Antibody variants against a human CUB domain-containing protein

The target is a human CUB domain-containing protein: PFATAPSDCGGHYTDEYGRIFNYAGPKTECVWIIELNPGEIVTVAIPDLKGFACGKEYVEVLDGPPGSESLDRICKAFSTFYYSSSNIITIKYSREPSHPPTFFEIYYFVDAWSTH

The starting binder is an antibody Fv, with each chain numbered sequentially: VH: QVQLVQSGAEVKKPGSSVKVSCKASGGSFRYVSISWVRQAPGQGLEYLGYIMPHFDLTNYNEKFKGRVTITADKSTSTAYMELSSLRSEDTAVYYCARTYYSREIGSTGFEVWGQGTMVTVSS VL: DVVMTQSPLSLPVTLGQPASISCRSSQSLLDSRGNLRLNWFQQRPGQSPRRLIYKASNRASGVPDRFSGSGSGTDFTLKISRVEAEDVGVYYCMQALSGPQTFGQGTKLEIK

Modelled complex:
């Protein structure tokens, strides 16, 4: 069972599992930080992400807290995974102010995999 | 080396269902998807859907939504595809294929295929 | 859905001669990281498909170097520098950028 991510623009999550839903309000930049226990890793799974206006909005996956290495910046994704090297992953959504937000769902899970 | 071994050929009547299995050996079920693709006699390839078995997450081609169900059993490393309300145009060889995610190169798409399962729908 | 169009659909080739197969997509297959999400598969008579090329130009493990792939945006080419008897079969391109994944119609390569 997945913990439901709130519909707020971003947040700091410690649940072992969850979904990230896009925020439907006026803010154009949202940051979700998933921080698990040291020694755990975070896996992000994207079954299908589409409907974005490429060039005007994107989701970005960072390997760590904000400012960390970007694993990908996407406006389309199909059948893909991202995983952290540590206990933190950051998901960012950004859009141009004139472009309405697009709905998306992204899933995350705790994984007992060593960080390497 | 990873191998995908599928269940044997099936002959079905219109309106019935078929469930095809795809057993993986020699590889992890963790960062993979198992996709199903079919090929009607003398025709090309058509994508049905996939499952990410470790996470029990599925995706279906809209053309088959409502008729196709894809599941997996992690304990036996086996994926299943069930197609219901069969019609004669569903006669095809059904393939499973594996996609592995690599951090360096991402998803590379269908690097291993099963041997195929012939499903014949006739009255 | 992204439409994939192959040409030619039938390709007779003399042994030892080169072969070239084209694939065109209805949308750009370039992803945000600069990768072209286009794969090529070979299906020998009576066999399941096998992957030849991924990301437009990368040869899969075990594929002879006489096979090469190239392309940009929407236009892609698979080349065989010297056709051998074992190359007989049907060749498919597939886009892997957006769902549903879609294939070209196939190109049947025959020895004439």
């Amino acid at each position: 069972p997945f913990a439901t991510a709130p519909s707020d623009c971003g947040g700091h999550y410690t649940d072992e599992y969850g979904r990230i839903f896009n925020y439907a309000g006026p803010k154009t930049e949202c940051v979700w930080i998933i921080e698990l226990n040291p020694g755990e890793i975070v896996t992000v799974a994207i079954p299908d992400l589409k409907g974005f206006a490429c060039g005007k909005e994107y989701v970005e996956v960072l390997d760590g807290p904000p400012g960390s290495e970007s694993l990908d910046r996407i406006c389309k994704a199909f059948s893909t995974f991202y995983y952290s090297s540590s206990n933190i992953i950051t998901i960012k959504y950004s859009r141009e102010p004139s472009h309405p937000p697009t709905f998306f769902e992204i899933y995350y899970f705790v994984d007992a995999w060593s960080t390497h | 080396q990873v191998q995908l071994v599928q269940s044997g050929a099936e002959v079905k009547k219109p309106g019935s269902s078929v469930k095809v299995s795809c057993k993986a050996s020699g590889g992890s079920f963790r960062y993979v998807s198992i996709s199903w693709v079919r090929q009607a006699p003398g025709q090309g390839l058509e994508y049905l859907g996939y499952i990410m078995p470790h996470f029990d997450l599925t995706n279906y081609n809209e053309k088959f939504k409502g008729r196709v169900t894809i599941t997996a059993d992690k304990s036996t490393s086996t994926a299943y595809m069930e197609l219901s309300s069969l019609r004669s145009e569903d006669t095809a060889v059904y393939y499973c294929a594996r996609t592995y995610y690599s951090r360096e190169i991402g998803s590379t798409g269908f690097e291993v295929w099963g041997q195929g399962t012939m499903v014949t729908v006739s009255s | 859905d992204v439409v994939m169009t192959q040409s030619p659909l039938s390709l007779p080739v003399t042994l030892g001669q080169p072969a070239s197969i084209s694939c065109r997509s209805s949308q750009s297959l370039l992803d945000s990281r600069g990768n072209l999400r286009l794969n090529w598969f070979q299906q020998r008579p009576g066999q399941s498909p096998r992957r030849l090329i991924y990301k437009a130009s990368n040869r899969a493990s075990g594929v002879p170097d006489r096979f090469s792939g190239s392309g940009s945006g929407t236009d892609f080419t698979l080349k065989i520098s010297r056709v051998e008897a074992e190359d007989v079969g049907v060749y498919y391109c597939m886009q892997a950028l957006s769902g549903p994944q879609t294939f070209g119609q196939g190109t049947k390569l025959e020895i004439k």

Every structure and outcome here is a computed prediction, and none is a measurement.

Round 1. Does VH Y50F, in CDR-H2, reduce the binder's affinity for the target?

Prediction: No, it raises it slightly. The ring loses its hydroxyl and its hydrogen bond to the backbone of target Pro47, but still rests against Pro47, Phe78 and Ser79. Packing seems to matter more here than that bond. This variant becomes the running best.

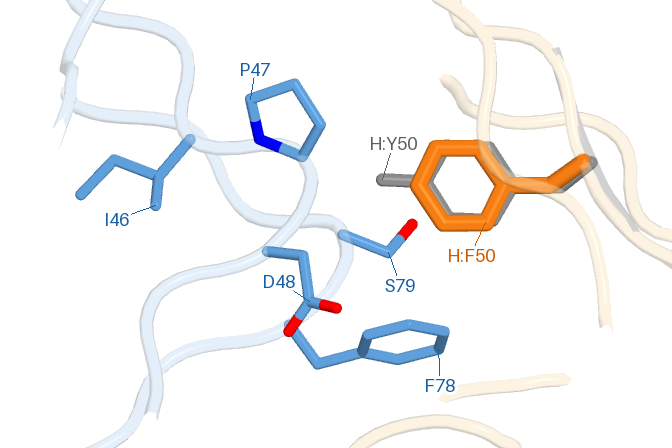
VH Y50F beside target Pro47, Phe78 and Ser79, with the old side chain gray, the new one orange and target residues blue. The close-ups each come from a single predicted structure, whose polar contacts are dashed; the text counts only contacts that most of the models share.

Round 2. Is VH Y31V, in CDR-H1, better, worse or a tie?

Prediction: Worse. The tyrosine touches target Thr43 and Tyr83 and hydrogen-bonds to Asp111. Valine meets target Phe81 and Tyr83, but its short, nonpolar side chain cannot supply that bond, which may explain the decline. VH Tyr31 stays.

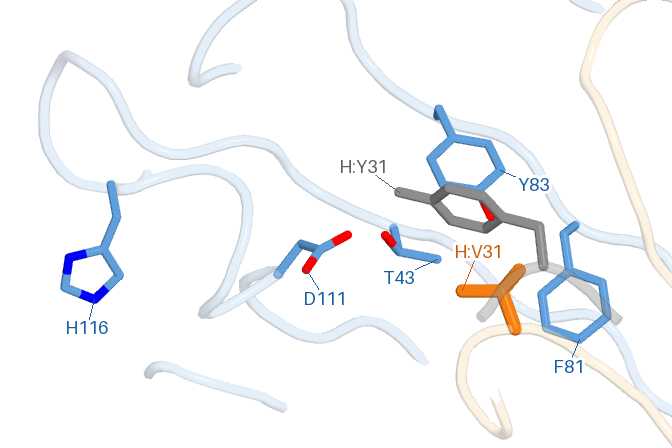
VH Y31V with target Thr43, Phe81, Tyr83 and Asp111.

Round 3. Would VL S98E, in CDR-L3, hurt the binder's grip?

Prediction: Yes, it would weaken binding. Serine only grazes target Lys76 and Phe78, whereas glutamate forms a salt bridge with Lys76. The charges suit each other, but the binder shifts on the target, perhaps at a cost the bridge cannot repay. The change is set aside.

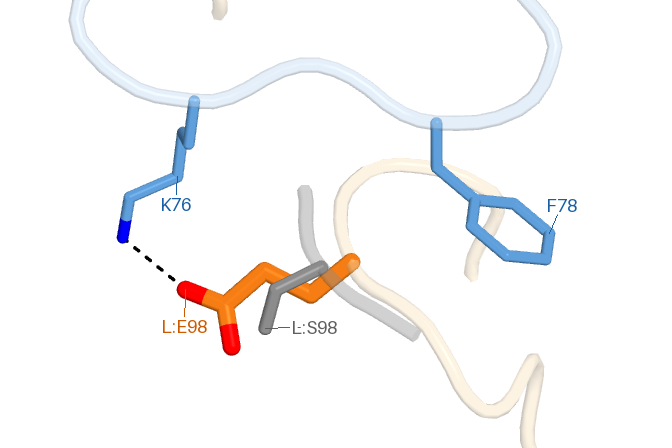
VL S98E with target Lys76 and Phe78.

Round 4. Does the VH M52I variant, altered in CDR-H2, bind more tightly than the running best?

Prediction: No, binding is weaker. Methionine nestles among target Pro47, Ser79, Thr80 and Phe81. Isoleucine merely brushes Pro47, and the binder moves. A shorter side chain that branches near the backbone probably lacks the necessary reach, so VH Met52 stays.

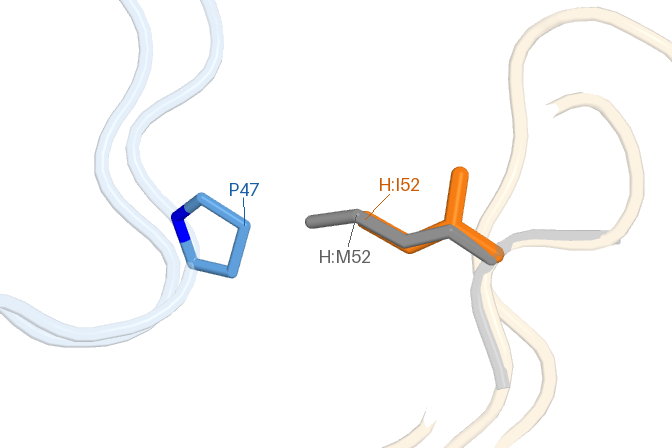
VH M52I near target Pro47, with the old binder laid onto the new pose.

Round 5. Would VH F50H count as an affinity-maturing change?

Prediction: No, it erodes affinity severely. Histidine keeps target Phe78 and Ser79 and adds a hydrogen bond to Ser79, but both it and VH Leu57 lose contact with target Pro47. The smaller, more polar ring seems a poor match for this hydrophobic patch. The running best keeps phenylalanine.

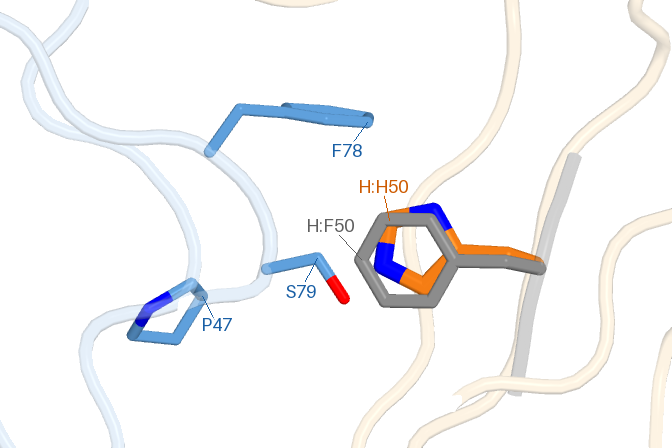
VH F50H with target Pro47, Phe78 and Ser79.

Round 6. Is binding lost with VH M52Y, VL Q27G and VL L97F together?

Prediction: No, it is preserved. VH Tyr52 retains target Pro47 and Phe81 but gives up Ser79 and Thr80. In CDR-L1, VL Gly27 forfeits a hydrogen bond to target Lys76, while in CDR-L3, VL Phe97 leans on that lysine as leucine does. Gains and losses may cancel, but they cannot be separated. None is carried forward.

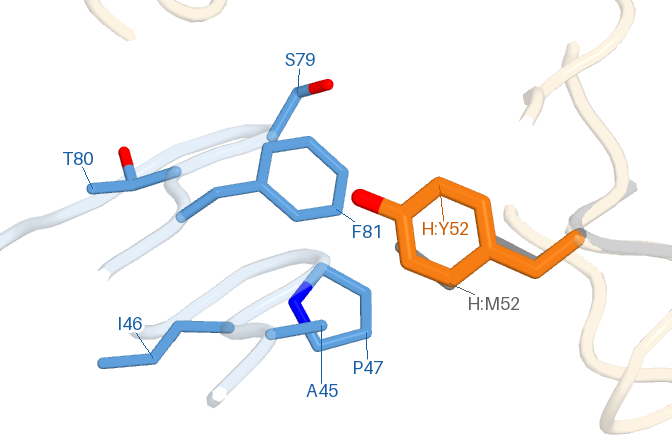
VH M52Y with target Pro47, Ser79, Thr80 and Phe81, the old binder superimposed on the new pose.

Round 7. Does combining VH F50Y, VH L57Y and VL S98E reduce affinity?

Prediction: No, it raises it. VH Tyr50 restores the hydrogen bond to the backbone of target Pro47. In CDR-H2, VH Tyr57 keeps leucine's contacts with target Pro47 and Tyr107 and trades Phe109 for Glu105. VL Glu98 again pairs with target Lys76.

Tested singly, VH Tyr50 and VL Glu98 each trail the residue they now replace. The gain may therefore come from VH Tyr57 or from the way the changes fit together, and this round cannot tell which. All three enter the running best.

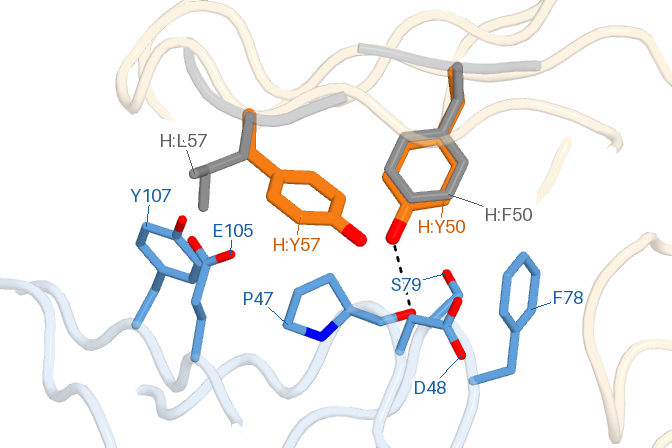
VH L57Y and F50Y with target Pro47, Phe78, Glu105 and Tyr107, the old binder laid onto the new pose.

Round 8. How should we tag VL A96F, in CDR-L3: better, worse or tie?

Prediction: Worse. Like alanine, phenylalanine only skims target Phe78, yet the binder repositions and VH Tyr31 loses contacts with target Val110 and Ala112. The rigid ring may disturb the fit without adding useful packing. Alanine stays.

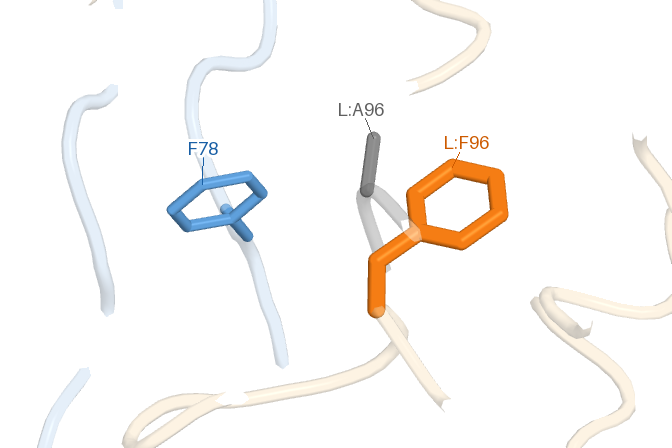
VL A96F with target Phe78.

Round 9. Would VH T108W, in CDR-H3, loosen the binder's grip?

Prediction: No, it would improve it slightly. Neither threonine nor tryptophan touches the target consistently, so the contacts do not explain the gain. VH Trp108 joins the running best.

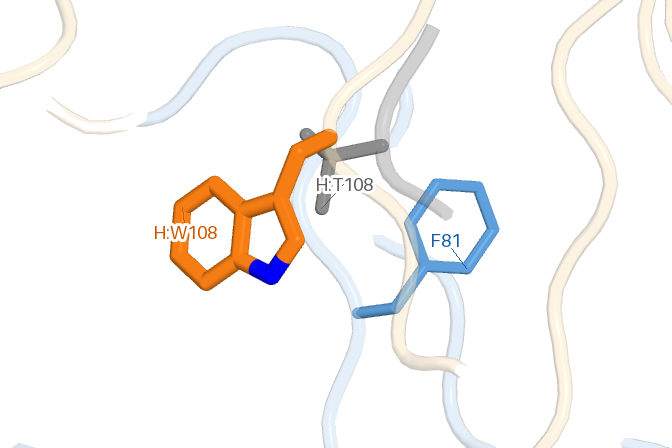
VH T108W with target Phe81.

Round 10. Does VH R103W, also in CDR-H3, give tighter binding than the running best?

Prediction: No, binding is essentially unchanged. Both residues lie against target Ile41 and Tyr83 and hydrogen-bond through their backbone to Asp111. Tryptophan adds packing with target Asp111 and Trp113 to no evident benefit, suggesting that the shared contacts suffice. Arginine stays.

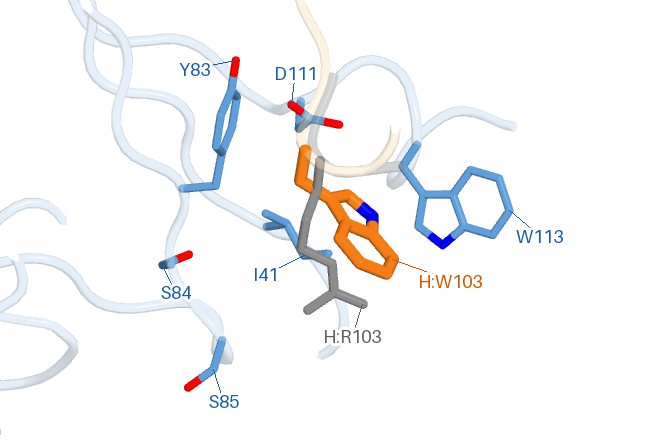
VH R103W with target Ile41, Tyr83, Asp111 and Trp113.

Round 11. Would VL Q101F, in CDR-L3, mature affinity?

Prediction: No, affinity stays flat. Glutamine already sits against target Phe78, and phenylalanine extends that contact to Ser79. An aromatic partner apparently offers Phe78 no net advantage from this position, and glutamine stays.

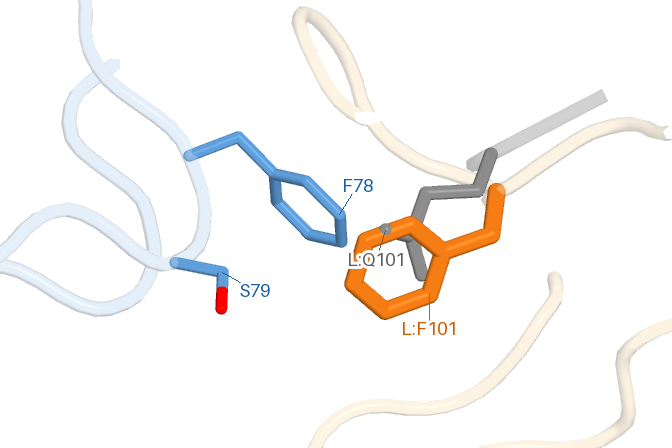
VL Q101F with target Phe78 and Ser79.

Round 12. Is binding lost with VH H54L, VH E104Y and VL S32H, in CDR-H2, CDR-H3 and CDR-L1 respectively?

Prediction: Yes, binding declines. Each position keeps its partner: VH Leu54 touches target Tyr17, VH Tyr104 touches target Trp113, and VL His32 hydrogen-bonds to target Asp72, with added packing there and at Ile74. Elsewhere, however, VH Tyr50 loses its hold on target Pro47 and Phe78. That could account for the decline, though no single change can be blamed. All three are dropped.

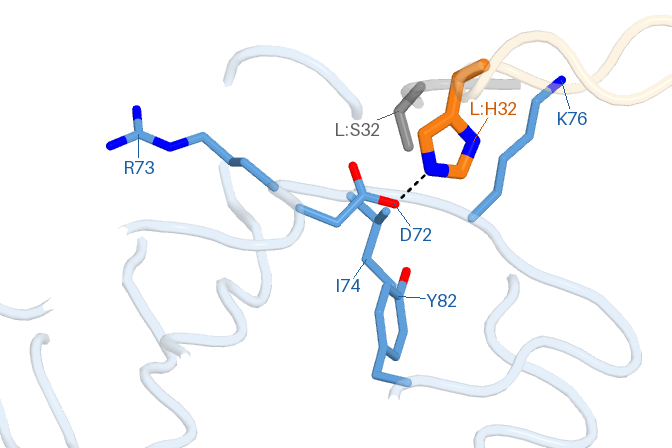
VL S32H with target Asp72, Arg73 and Ile74.

Round 13. Do VH Y31K, VH S102D and VH I105D together reduce affinity?

Prediction: Yes, slightly. VH Lys31 keeps tyrosine's contacts with target Phe109, Asp111 and Ala112, adding a salt bridge to Asp111, a hydrogen bond to the Ala112 backbone and contact with Trp113. In CDR-H3, where the old residues hardly engage, VH Asp102 reaches target Tyr83 and Trp113, and VH Asp105 grazes target Phe81.

Meanwhile, VL Arg33 and Arg37 lose hydrogen bonds to the target backbone. Those losses, or the cost of stripping water from new charges, may outweigh the gains. The running best stands.

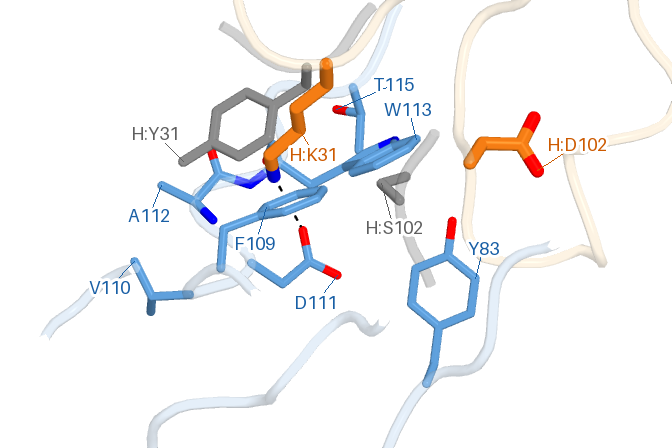
VH Y31K and S102D with target Tyr83, Phe109, Asp111, Ala112 and Trp113.

Round 14. Is VL A96L better, worse or a tie?

Prediction: Tie. Leucine, like alanine, makes only glancing contact with target Phe78. It seems easier to accommodate than the larger phenylalanine, but brings no advantage, so alanine stays.

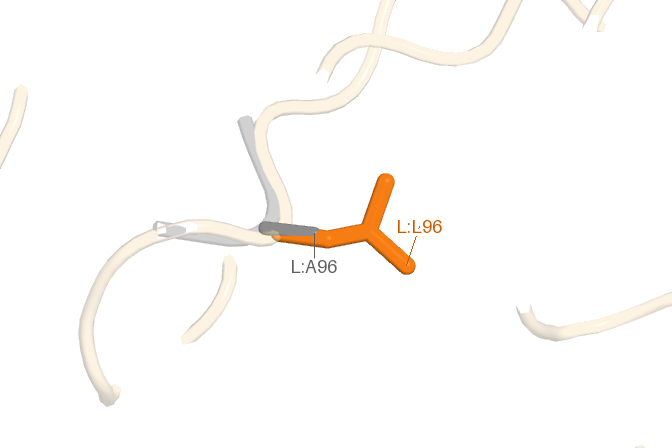
VL A96L, with no target residue near enough to draw.

The best design overall comes from round 9 and is predicted to be far better than the start. It carries VH L57Y, VH T108W and VL S98E, with VH position 50 back at tyrosine: VH: QVQLVQSGAEVKKPGSSVKVSCKASGGSFRYVSISWVRQAPGQGLEYLGYIMPHFDYTNYNEKFKGRVTITADKSTSTAYMELSSLRSEDTAVYYCARTYYSREIGSWGFEVWGQGTMVTVSS VL: DVVMTQSPLSLPVTLGQPASISCRSSQSLLDSRGNLRLNWFQQRPGQSPRRLIYKASNRASGVPDRFSGSGSGTDFTLKISRVEAEDVGVYYCMQALEGPQTFGQGTKLEIK

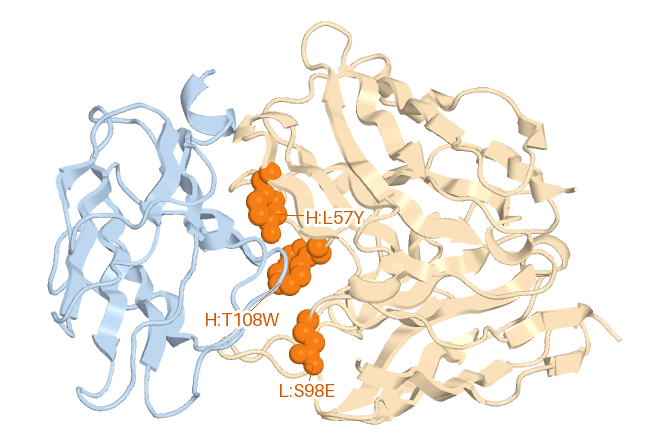
The final complex, with the target pale blue, the binder pale orange and side chains that differ from the start as orange spheres.

What, then, does this target want from a binder? The predictions favor large, mostly aromatic CDR-H2 side chains over target Pro47, Phe78, Tyr107 and Phe109. That means phenylalanine or tyrosine at VH 50 and a long side chain such as methionine at VH 52, alongside VH Phe55 and Tyr57. Nearby, VH Tyr31 covers the region around target Asp111, VH Tyr101 meets target Phe81 and Phe109, and VH 103 accepts arginine or tryptophan. Tryptophan is slightly favored at VH 108.

In the best model, the light chain supplies complementary charges: VL Arg33 for target Asp72 and VL Glu98 for target Lys76, although that glutamate is favored only in combination with VH Tyr50 and Tyr57.

The predictions argue against histidine at VH 50, isoleucine at VH 52, valine at VH 31 and phenylalanine at VL 96. They also caution against trusting an added salt bridge or hydrogen bond when it comes with a shifted pose or lost contacts elsewhere.